# Antibody Fv variants against an HI1506-related protein

The target is an HI1506-related protein from Pseudomonadota.

Target sequence: MPQFIRITAKPREGFRRAGMHHPATAVDHPIDTLSDEDIAALKGEPRLIVETVEIDTPAPAKKVPAKKVAQTK

Starting heavy (HC) and light (LC) chains, each numbered sequentially: VH: EVQLLESGGGLVQPGGSLRLSCAASGFTLSRQLISWVRQAPGKGLEWVSAIIGRGSYAYYADSVKGRFTISRDNSKNTLYLQMNSLRAEDTAVYYCARFTPFGPDGRTLWGRGTLVTVSS VL: QSVLTQPPSVSAAPGQKVTISCSGSSSNIGYLGISWYQQLPGTAPKLLIYDSDQRPSGIPDRFSGSKSGTSATLGITGLQTGDEADYYCGTLVSIGISRVFGGGTKLTVL

Predicted complex (target, then binder):
Amino acid sequence: MPQFIRITAKPREGFRRAGMHHPATAVDHPIDTLSDEDIAALKGEPRLIVETVEIDTPAPAKKVPAKKVAQTK
Amino acid sequence: EVQLLESGGGLVQPGGSLRLSCAASGFTLSRQLISWVRQAPGKGLEWVSAIIGRGSYAYYADSVKGRFTISRDNSKNTLYLQMNSLRAEDTAVYYCARFTPFGPDGRTLWGRGTLVTVSS
Amino acid sequence: QSVLTQPPSVSAAPGQKVTISCSGSSSNIGYLGISWYQQLPGTAPKLLIYDSDQRPSGIPDRFSGSKSGTSATLGITGLQTGDEADYYCGTLVSIGISRVFGGGTKLTVL
Repeated sequence: MPQFIRITAKPREGFRRAGMHHPATAVDHPIDTLSDEDIAALKGEPRLIVETVEIDTPAPAKKVPAKKVAQTK
Repeated sequence: EVQLLESGGGLVQPGGSLRLSCAASGFTLSRQLISWVRQAPGKGLEWVSAIIGRGSYAYYADSVKGRFTISRDNSKNTLYLQMNSLRAEDTAVYYCARFTPFGPDGRTLWGRGTLVTVSS
Repeated sequence: QSVLTQPPSVSAAPGQKVTISCSGSSSNIGYLGISWYQQLPGTAPKLLIYDSDQRPSGIPDRFSGSKSGTSATLGITGLQTGDEADYYCGTLVSIGISRVFGGGTKLTVL
């Protein structure tokens, strides 16, 4: 399953970090939208709750046939 | 200087195939969310496909699902769109684009586009 | 059938102000920030505003963005003839992978 970073701001008004305003509700971002520096900054920020999660995406084409997957080279 | 450069567009008959390329320079594609977006003549922007996660996961708009395949060659730092069973409504300028809200200045990048014309 | 709704056109005289609206839903604009793109005739789109109200380097401060609820607004003051372009709003859908775009707004500077 693809990896996402789940970010929730502790302040009710949200908190800006790594070039983005994060709301007080959990938001999932594909980890590919982040550099390693961004990930480190977010994980080190005490005003954010940051989790790495694997999310079963709503890509129903993966069900039938289950093997329609992007190729890499 | 960072850039994306599309190529491989051209004229093709309905039912035909075409492979588009998107060469990245100034940065490495392998850990980026890169998308194909198309624009039919005189029309708006339509998201087509994206690839994420070390190249393992591909996503498609319903309008192209089953006909188009996105892929990446990390050794050539190049993204591809294999387009099969082409239809007249696939006629568009095809852009590759990097979208991200993270980091300073929103690191969004658009290529210059490549024209695909599907016509008898 | 754009998920994000924009007016098809707006116009104003040089030096004036114009606003362009973008209406969506809680699963896009209400969920994440919105970007604005400028497309000059015959060119690729260019990022104008990101994260609803942030300007990339090189974008003058007469371009501004805001978001309220499920709506977003691009503001352009001190209009110039060179601002004549198509403007698109765009955002991630709730899973953060695909993008949706507004239908575009043609700005005419009279």

All structures and outcomes described here are computational predictions, untested by experiment.

## 1. HC Arg54Gln

HC Arg54, in CDR-H2, only grazes target Asp32. The swap is predicted to be tolerated, and the starting design remains the reference. The pose shifts, but glutamine makes the same marginal contact, suggesting that the positive charge contributes little.

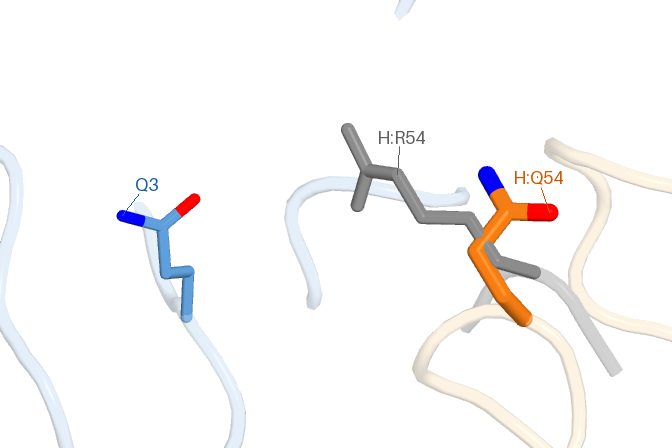
HC Arg54Gln near target Gln3, with the old side chain gray, the new one orange and target residues blue. The close-ups each come from a single predicted structure, whose polar contacts are dashed; only those that persist from model to model count as bonds in the text.

## 2. HC Gly55Ser/Phe102His/Gly103Asn

HC Gly55 has no stable contact. In CDR-H3, HC Phe102 nestles among target Ile7, Met20, His22, His29, Thr33, Leu34 and Leu42, while HC Gly103 forms a backbone hydrogen bond with target Ala18. Computed binding goes down, and the variant is dropped. No reliable pose emerges. Polar histidine may suit this largely hydrophobic pocket poorly, though the other swaps could contribute.

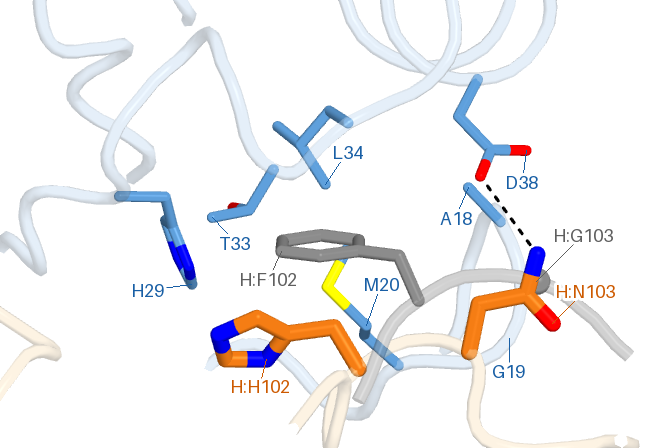
HC Phe102His/Gly103Asn with target Ala18, Met20, His29 and Leu34.

## 3. HC Ala58Ile

HC Ala58 makes no lasting target contact. The predicted effect is negative, so alanine stays. Isoleucine finds no partner either, but the pose moves and HC Gly53 loses its backbone hydrogen bond to target Asp32. The branched side chain may disturb CDR-H2.

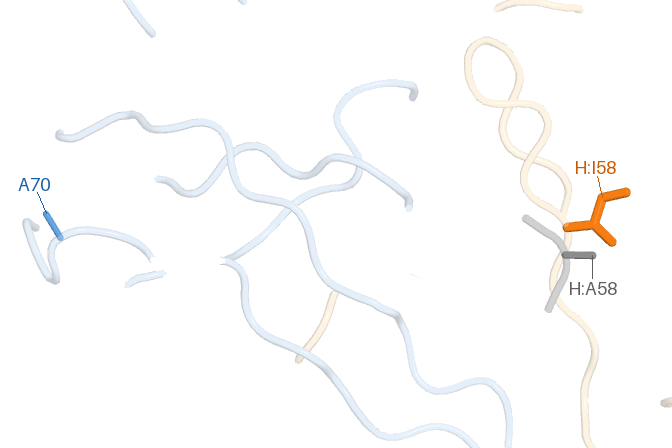
HC Ala58Ile with target Ala70.

## 4. HC Pro104Ser and LC Tyr31Ser/Leu32Tyr

HC Pro104 lacks steady contacts, while LC Tyr31 and LC Leu32, in CDR-L1, both rest on target Val27. The combination is predicted to be advantageous and becomes the reference. In a shifted pose, both LC positions still meet target Val27, and LC Tyr32 adds packing against target His29 and a hydrogen bond to the backbone of target Asp28. HC Ser104 remains unengaged. Tyrosine's ring and hydroxyl plausibly suit this strand, although the swap is not isolated.

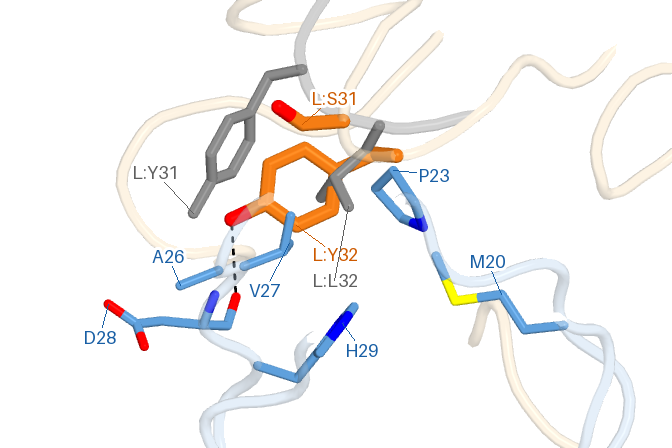
LC Tyr31Ser/Leu32Tyr with target Val27, Asp28 and His29.

## 5. HC Gly53Ser/Pro101Leu and LC Tyr32Ile

HC Gly53 bonds through its backbone to target Asp32, HC Pro101 lies against target Met20, and LC Tyr32 engages target Val27, Asp28 and His29. This variant is expected to be a much weaker binder and is discarded. It cannot be placed reliably. Isoleucine lacks tyrosine's hydrogen-bonding group, and replacing glycine and proline may reshape both HC loops.

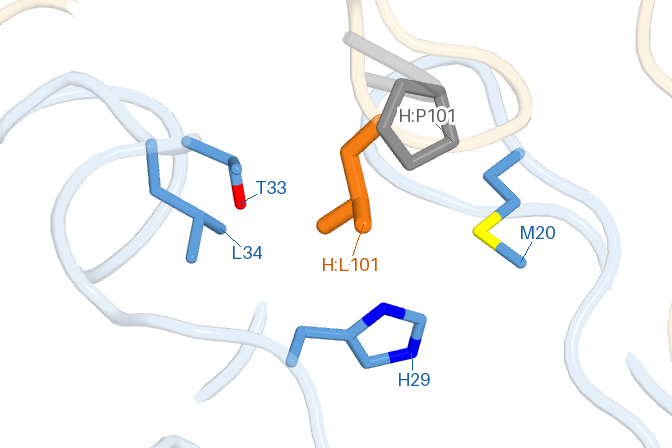
HC Pro101Leu laid onto the earlier pose, with target Met20, His29, Thr33 and Leu34.

## 6. HC Arg31Lys/Tyr59Met and LC Gly96Phe

HC Arg31 forms a salt bridge with target Asp36, HC Tyr59 contacts target Thr57 and Pro60, and LC Gly96 brushes target Asp28 and Pro30. Computed binding goes down sharply, leaving the reference unchanged. With no dependable pose, the cause is uncertain, but phenylalanine may need more room than the glycine site offers.

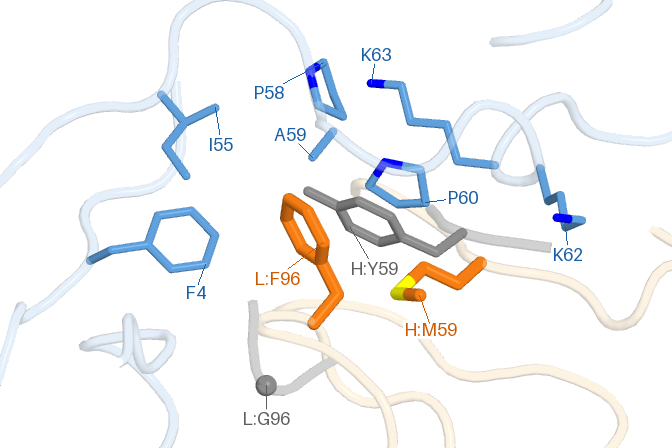
HC Tyr59Met and LC Gly96Phe with target Phe4, Ile55, Pro58 and Pro60.

## 7. LC Ser52Asn/Gly96Asn

LC Ser52 has no stable partner, and LC Gly96 lightly touches target Asp28 and Pro30. The pair is predicted to impair binding severely and is not kept. LC Asn52 stays free, while LC Asn96 hydrogen-bonds to target Asp28 and His29. The pose shifts, adding LC contacts with target His21 and Thr25 but breaking those of HC Arg31, Leu33 and Gly53 with target Asp36, Thr33 and Asp32, respectively. The local gains apparently come at the heavy chain's expense.

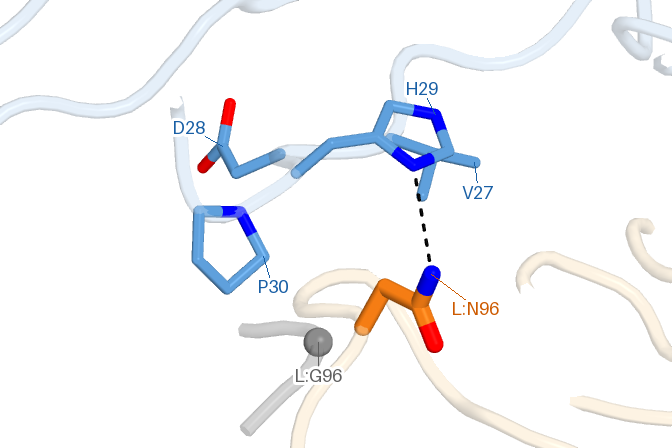
LC Gly96Asn with target Val27, Asp28, His29 and Pro30.

## 8. LC Gly96Ala

A methyl group is added at LC Gly96, the CDR-L3 residue skimming target Asp28 and Pro30. The predicted effect is strongly negative, and glycine is retained. Alanine presses on target His29 and the pose moves, costing the HC Arg31 salt bridge and the hydrogen bonds from HC Thr100 and LC Tyr32 to the target backbone. Even a small side chain seems to crowd this site or strain the loop, consistent with variants 6 and 7.

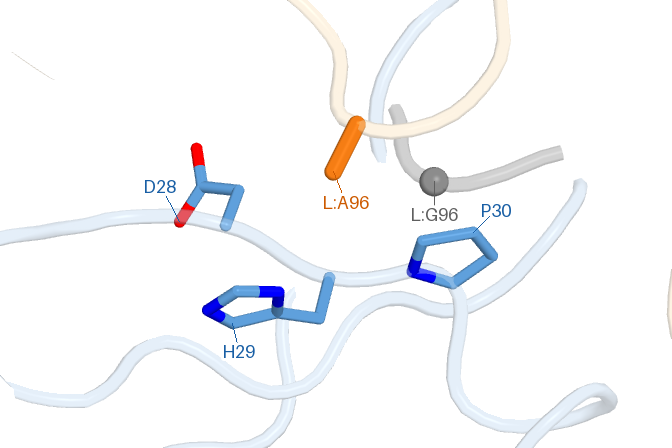
LC Gly96Ala with target Asp28, His29 and Pro30.

## 9. HC Tyr59Arg

HC Tyr59 lies against target Thr57 and Pro60. The swap is predicted to be damaging and is rejected. Arginine only grazes target Lys73, and in the altered pose HC Arg31 loses target Asp36 while HC Leu33 and Thr100 lose target Thr33. A ring probably suits this lysine-rich target tail better than a flexible cation.

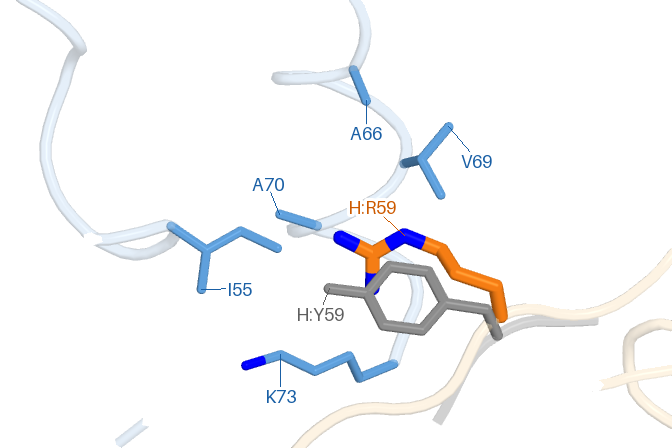
HC Tyr59Arg, with the old binder laid onto the new pose, near target Ile55, Val69 and Lys73.

## 10. HC Arg54Gln and LC Ile95Phe

HC Arg54 brushes target Asp32, and LC Ile95 contacts target Phe4. Computed binding goes up, making this the new reference. HC Gln54 remains peripheral, whereas LC Phe95 spans target Phe4, Asp28, Ile55 and Thr57. Since the HC swap was neutral in variant 1, the ring's broader packing is the likelier cause.

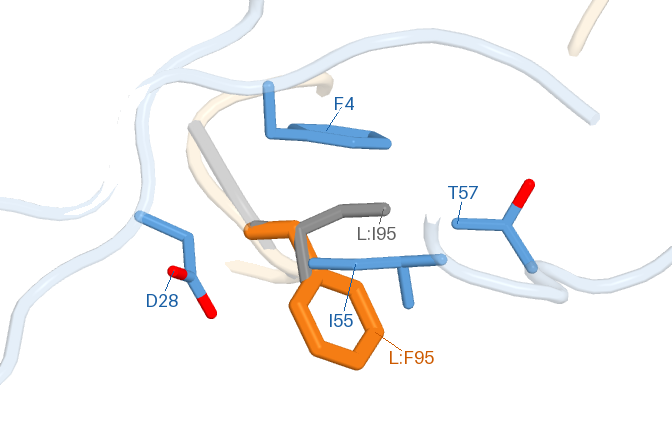
LC Ile95Phe with target Phe4, Asp28, Ile55 and Thr57.

## 11. LC Arg99Tyr

LC Arg99, in CDR-L3, has no persistent target contact. The swap is predicted to improve binding and joins the reference. Tyrosine has no such contact either, so the contacts leave the gain unexplained.

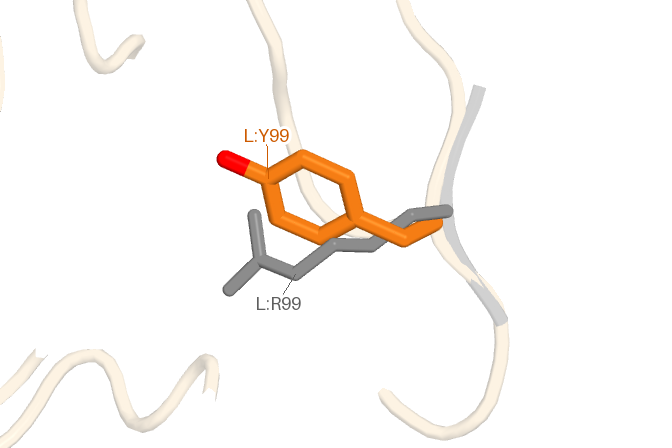
LC Arg99Tyr, with no target residue close enough to be drawn.

## 12. HC Ala58Asp and LC Asp51Tyr

HC Ala58 is unengaged. LC Asp51, in CDR-L2, forms a salt bridge with target Arg16, touches target Met20 and hydrogen-bonds to the backbone of target His21. A weaker binder is expected, and neither swap is kept. HC Asp58 just reaches target Pro60. LC Tyr51 preserves the contacts with target Met20 and His21 but forfeits the salt bridge, a plausible cost, though the HC swap may share responsibility.

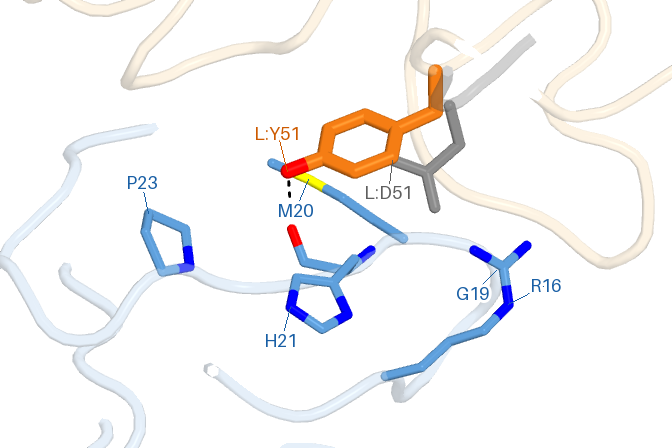
LC Asp51Tyr with target Arg16, Met20 and His21.

## 13. HC Pro101Leu and LC Tyr32Leu/Phe95Gly

HC Pro101 contacts target Met20, LC Tyr32 engages target Val27, Asp28 and His29, and LC Phe95 covers target Phe4, Asp28, Ile55, Thr57 and Pro58. The set is predicted to be highly damaging, so the reference stands. HC Leu101 holds its contact, but both new LC residues make only glancing ones. HC Ile52 also loses target Pro30, and LC Ser31 loses target Val27. Removing two rings probably loosens the interface.

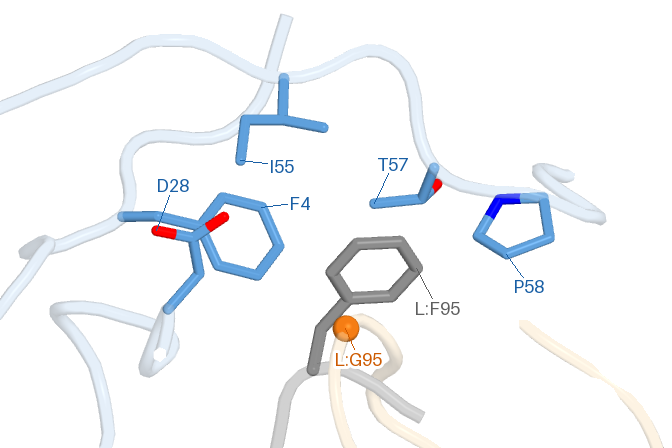
LC Phe95Gly with target Phe4, Asp28, Ile55, Thr57 and Pro58.

## 14. HC Gln54Lys and LC Asp51Asn

HC Gln54 skims target Asp32 and Lys73, while LC Asp51 engages target Arg16, Met20 and His21. Computed binding goes down steeply, and both swaps are dropped. HC Lys54 gains a backbone hydrogen bond to target Asp32 and HC Arg31 reaches target Leu34, but LC Asn51 merely brushes target His21. HC Gly103 loses target Ala18, and HC Ile52 loses target Pro2 and Asp32. Together with variant 12, this suggests that the negative charge facing target Arg16 matters.

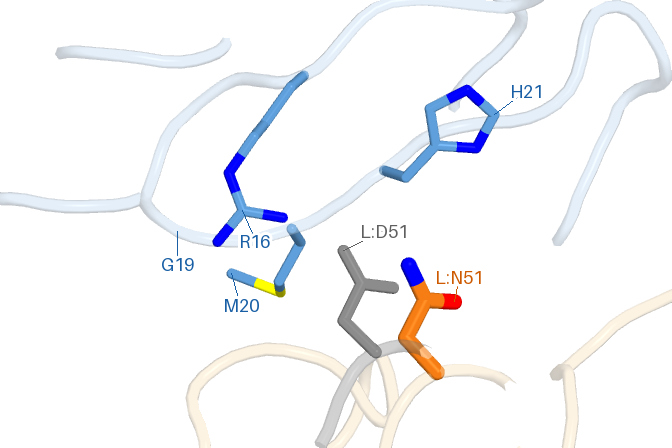
LC Asp51Asn with target Arg16, Met20 and His21.

## 15. HC Ser104Pro and LC Phe95Gly/Ser98Ala

HC Ser104 and LC Ser98 lack stable contacts, whereas LC Phe95 packs broadly around target Phe4 and Ile55. The swaps are predicted to be tolerated, without displacing the reference. HC Pro104 and LC Ala98 stay free, LC Gly95 makes only faint contacts, and HC Tyr59 loses a hydrogen bond to target Thr57. The phenylalanine thus appears dispensable here, unless the other swaps compensate.

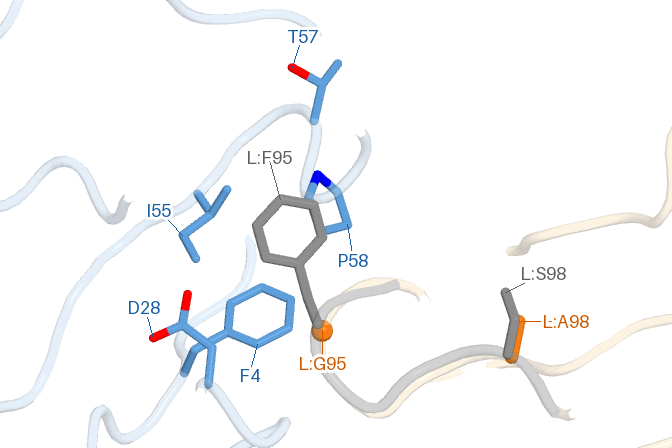
LC Phe95Gly/Ser98Ala with target Phe4, Asp28, Ile55, Thr57 and Pro58.

## 16. HC Gly55Glu and LC Ile97Ser

HC Gly55 has no steady partner, and LC Ile97 rests on target Phe4. The pair is predicted to impair binding greatly and is set aside. HC Glu55 grazes target Lys63, and LC Ser97 scarcely reaches target Phe4 and Pro30. The pose shifts, detaching HC Ile52 and Gly53 from target Asp32. Lost hydrophobic packing, a distorted CDR-H2 or both could be responsible.

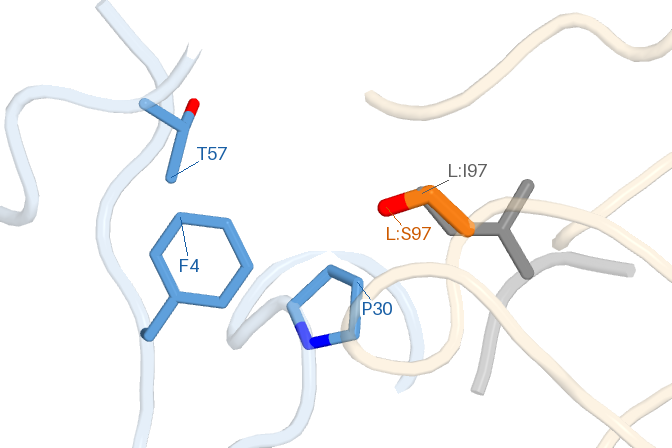
LC Ile97Ser with target Phe4, Pro30 and Thr57.

## 17. HC Gln54Arg and LC Tyr32Leu/Phe95Gly

HC Gln54 lightly touches target Asp32 and Lys73, LC Tyr32 holds the target strand from Val27 to His29, and LC Phe95 covers the patch around target Phe4. A much weaker binder is expected, and the reference is kept. All three replacements make only marginal contacts, and LC Ser31 loses target Val27. Because variants 1 and 15 tolerate HC Arg54 and LC Gly95, respectively, losing LC Tyr32 is the likeliest cause, perhaps compounded by losing the second ring.

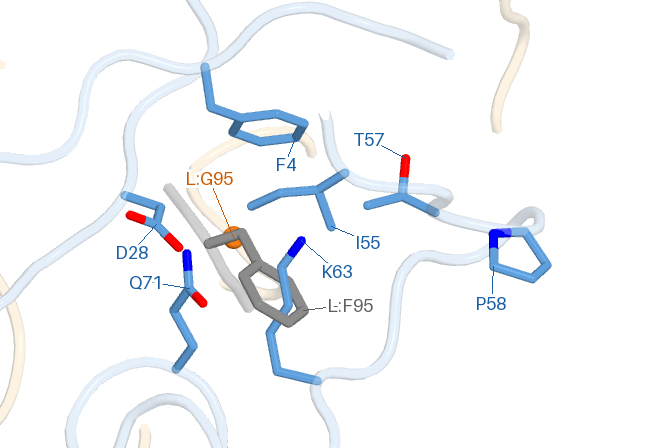
LC Phe95Gly with target Phe4, Asp28, Ile55, Thr57 and Pro58.

## Final design and target preferences

The best design is variant 11, carrying HC Arg54Gln/Pro104Ser and LC Tyr31Ser/Leu32Tyr/Ile95Phe/Arg99Tyr. It has a confidently modelled interface and is expected to be a much stronger binder than the starting design.

Final sequences: VH: EVQLLESGGGLVQPGGSLRLSCAASGFTLSRQLISWVRQAPGKGLEWVSAIIGQGSYAYYADSVKGRFTISRDNSKNTLYLQMNSLRAEDTAVYYCARFTPFGSDGRTLWGRGTLVTVSS VL: QSVLTQPPSVSAAPGQKVTISCSGSSSNIGSYGISWYQQLPGTAPKLLIYDSDQRPSGIPDRFSGSKSGTSATLGITGLQTGDEADYYCGTLVSFGISYVFGGGTKLTVL

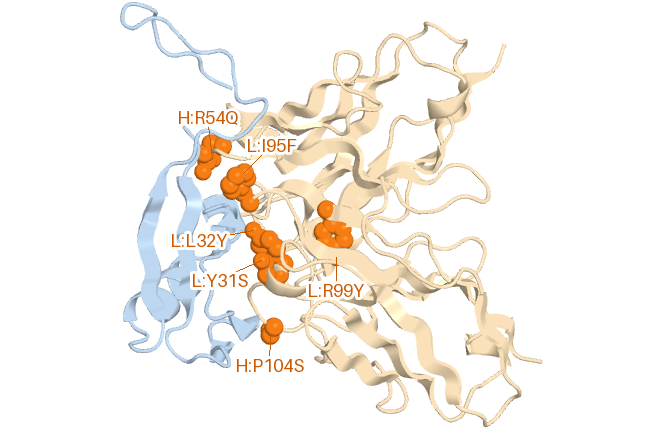
The final complex, with the target pale blue, the binder pale orange and side chains that differ from the start as orange spheres.

The predictions favor aromatic side chains at HC Phe102, in the pocket around target Met20 and Leu34; at LC Tyr32, which both packs and hydrogen-bonds along target Val27 to His29; and at HC Tyr59, beside target Thr57. Hydrophobic LC Ile97 and, less critically, LC Phe95 cover target Phe4. Complementary charges pair LC Asp51 with target Arg16 and HC Arg31 with target Asp36. Much of this evidence comes from combined swaps.

The predictions also favor LC Tyr99, for unclear reasons, and accept arginine or glutamine at HC 54. They argue against adding a side chain at LC Gly96, enlarging HC Ala58, neutralizing LC Asp51, or gaining local contacts at the cost of the heavy chain's hold on target Asp32, Thr33 and Asp36.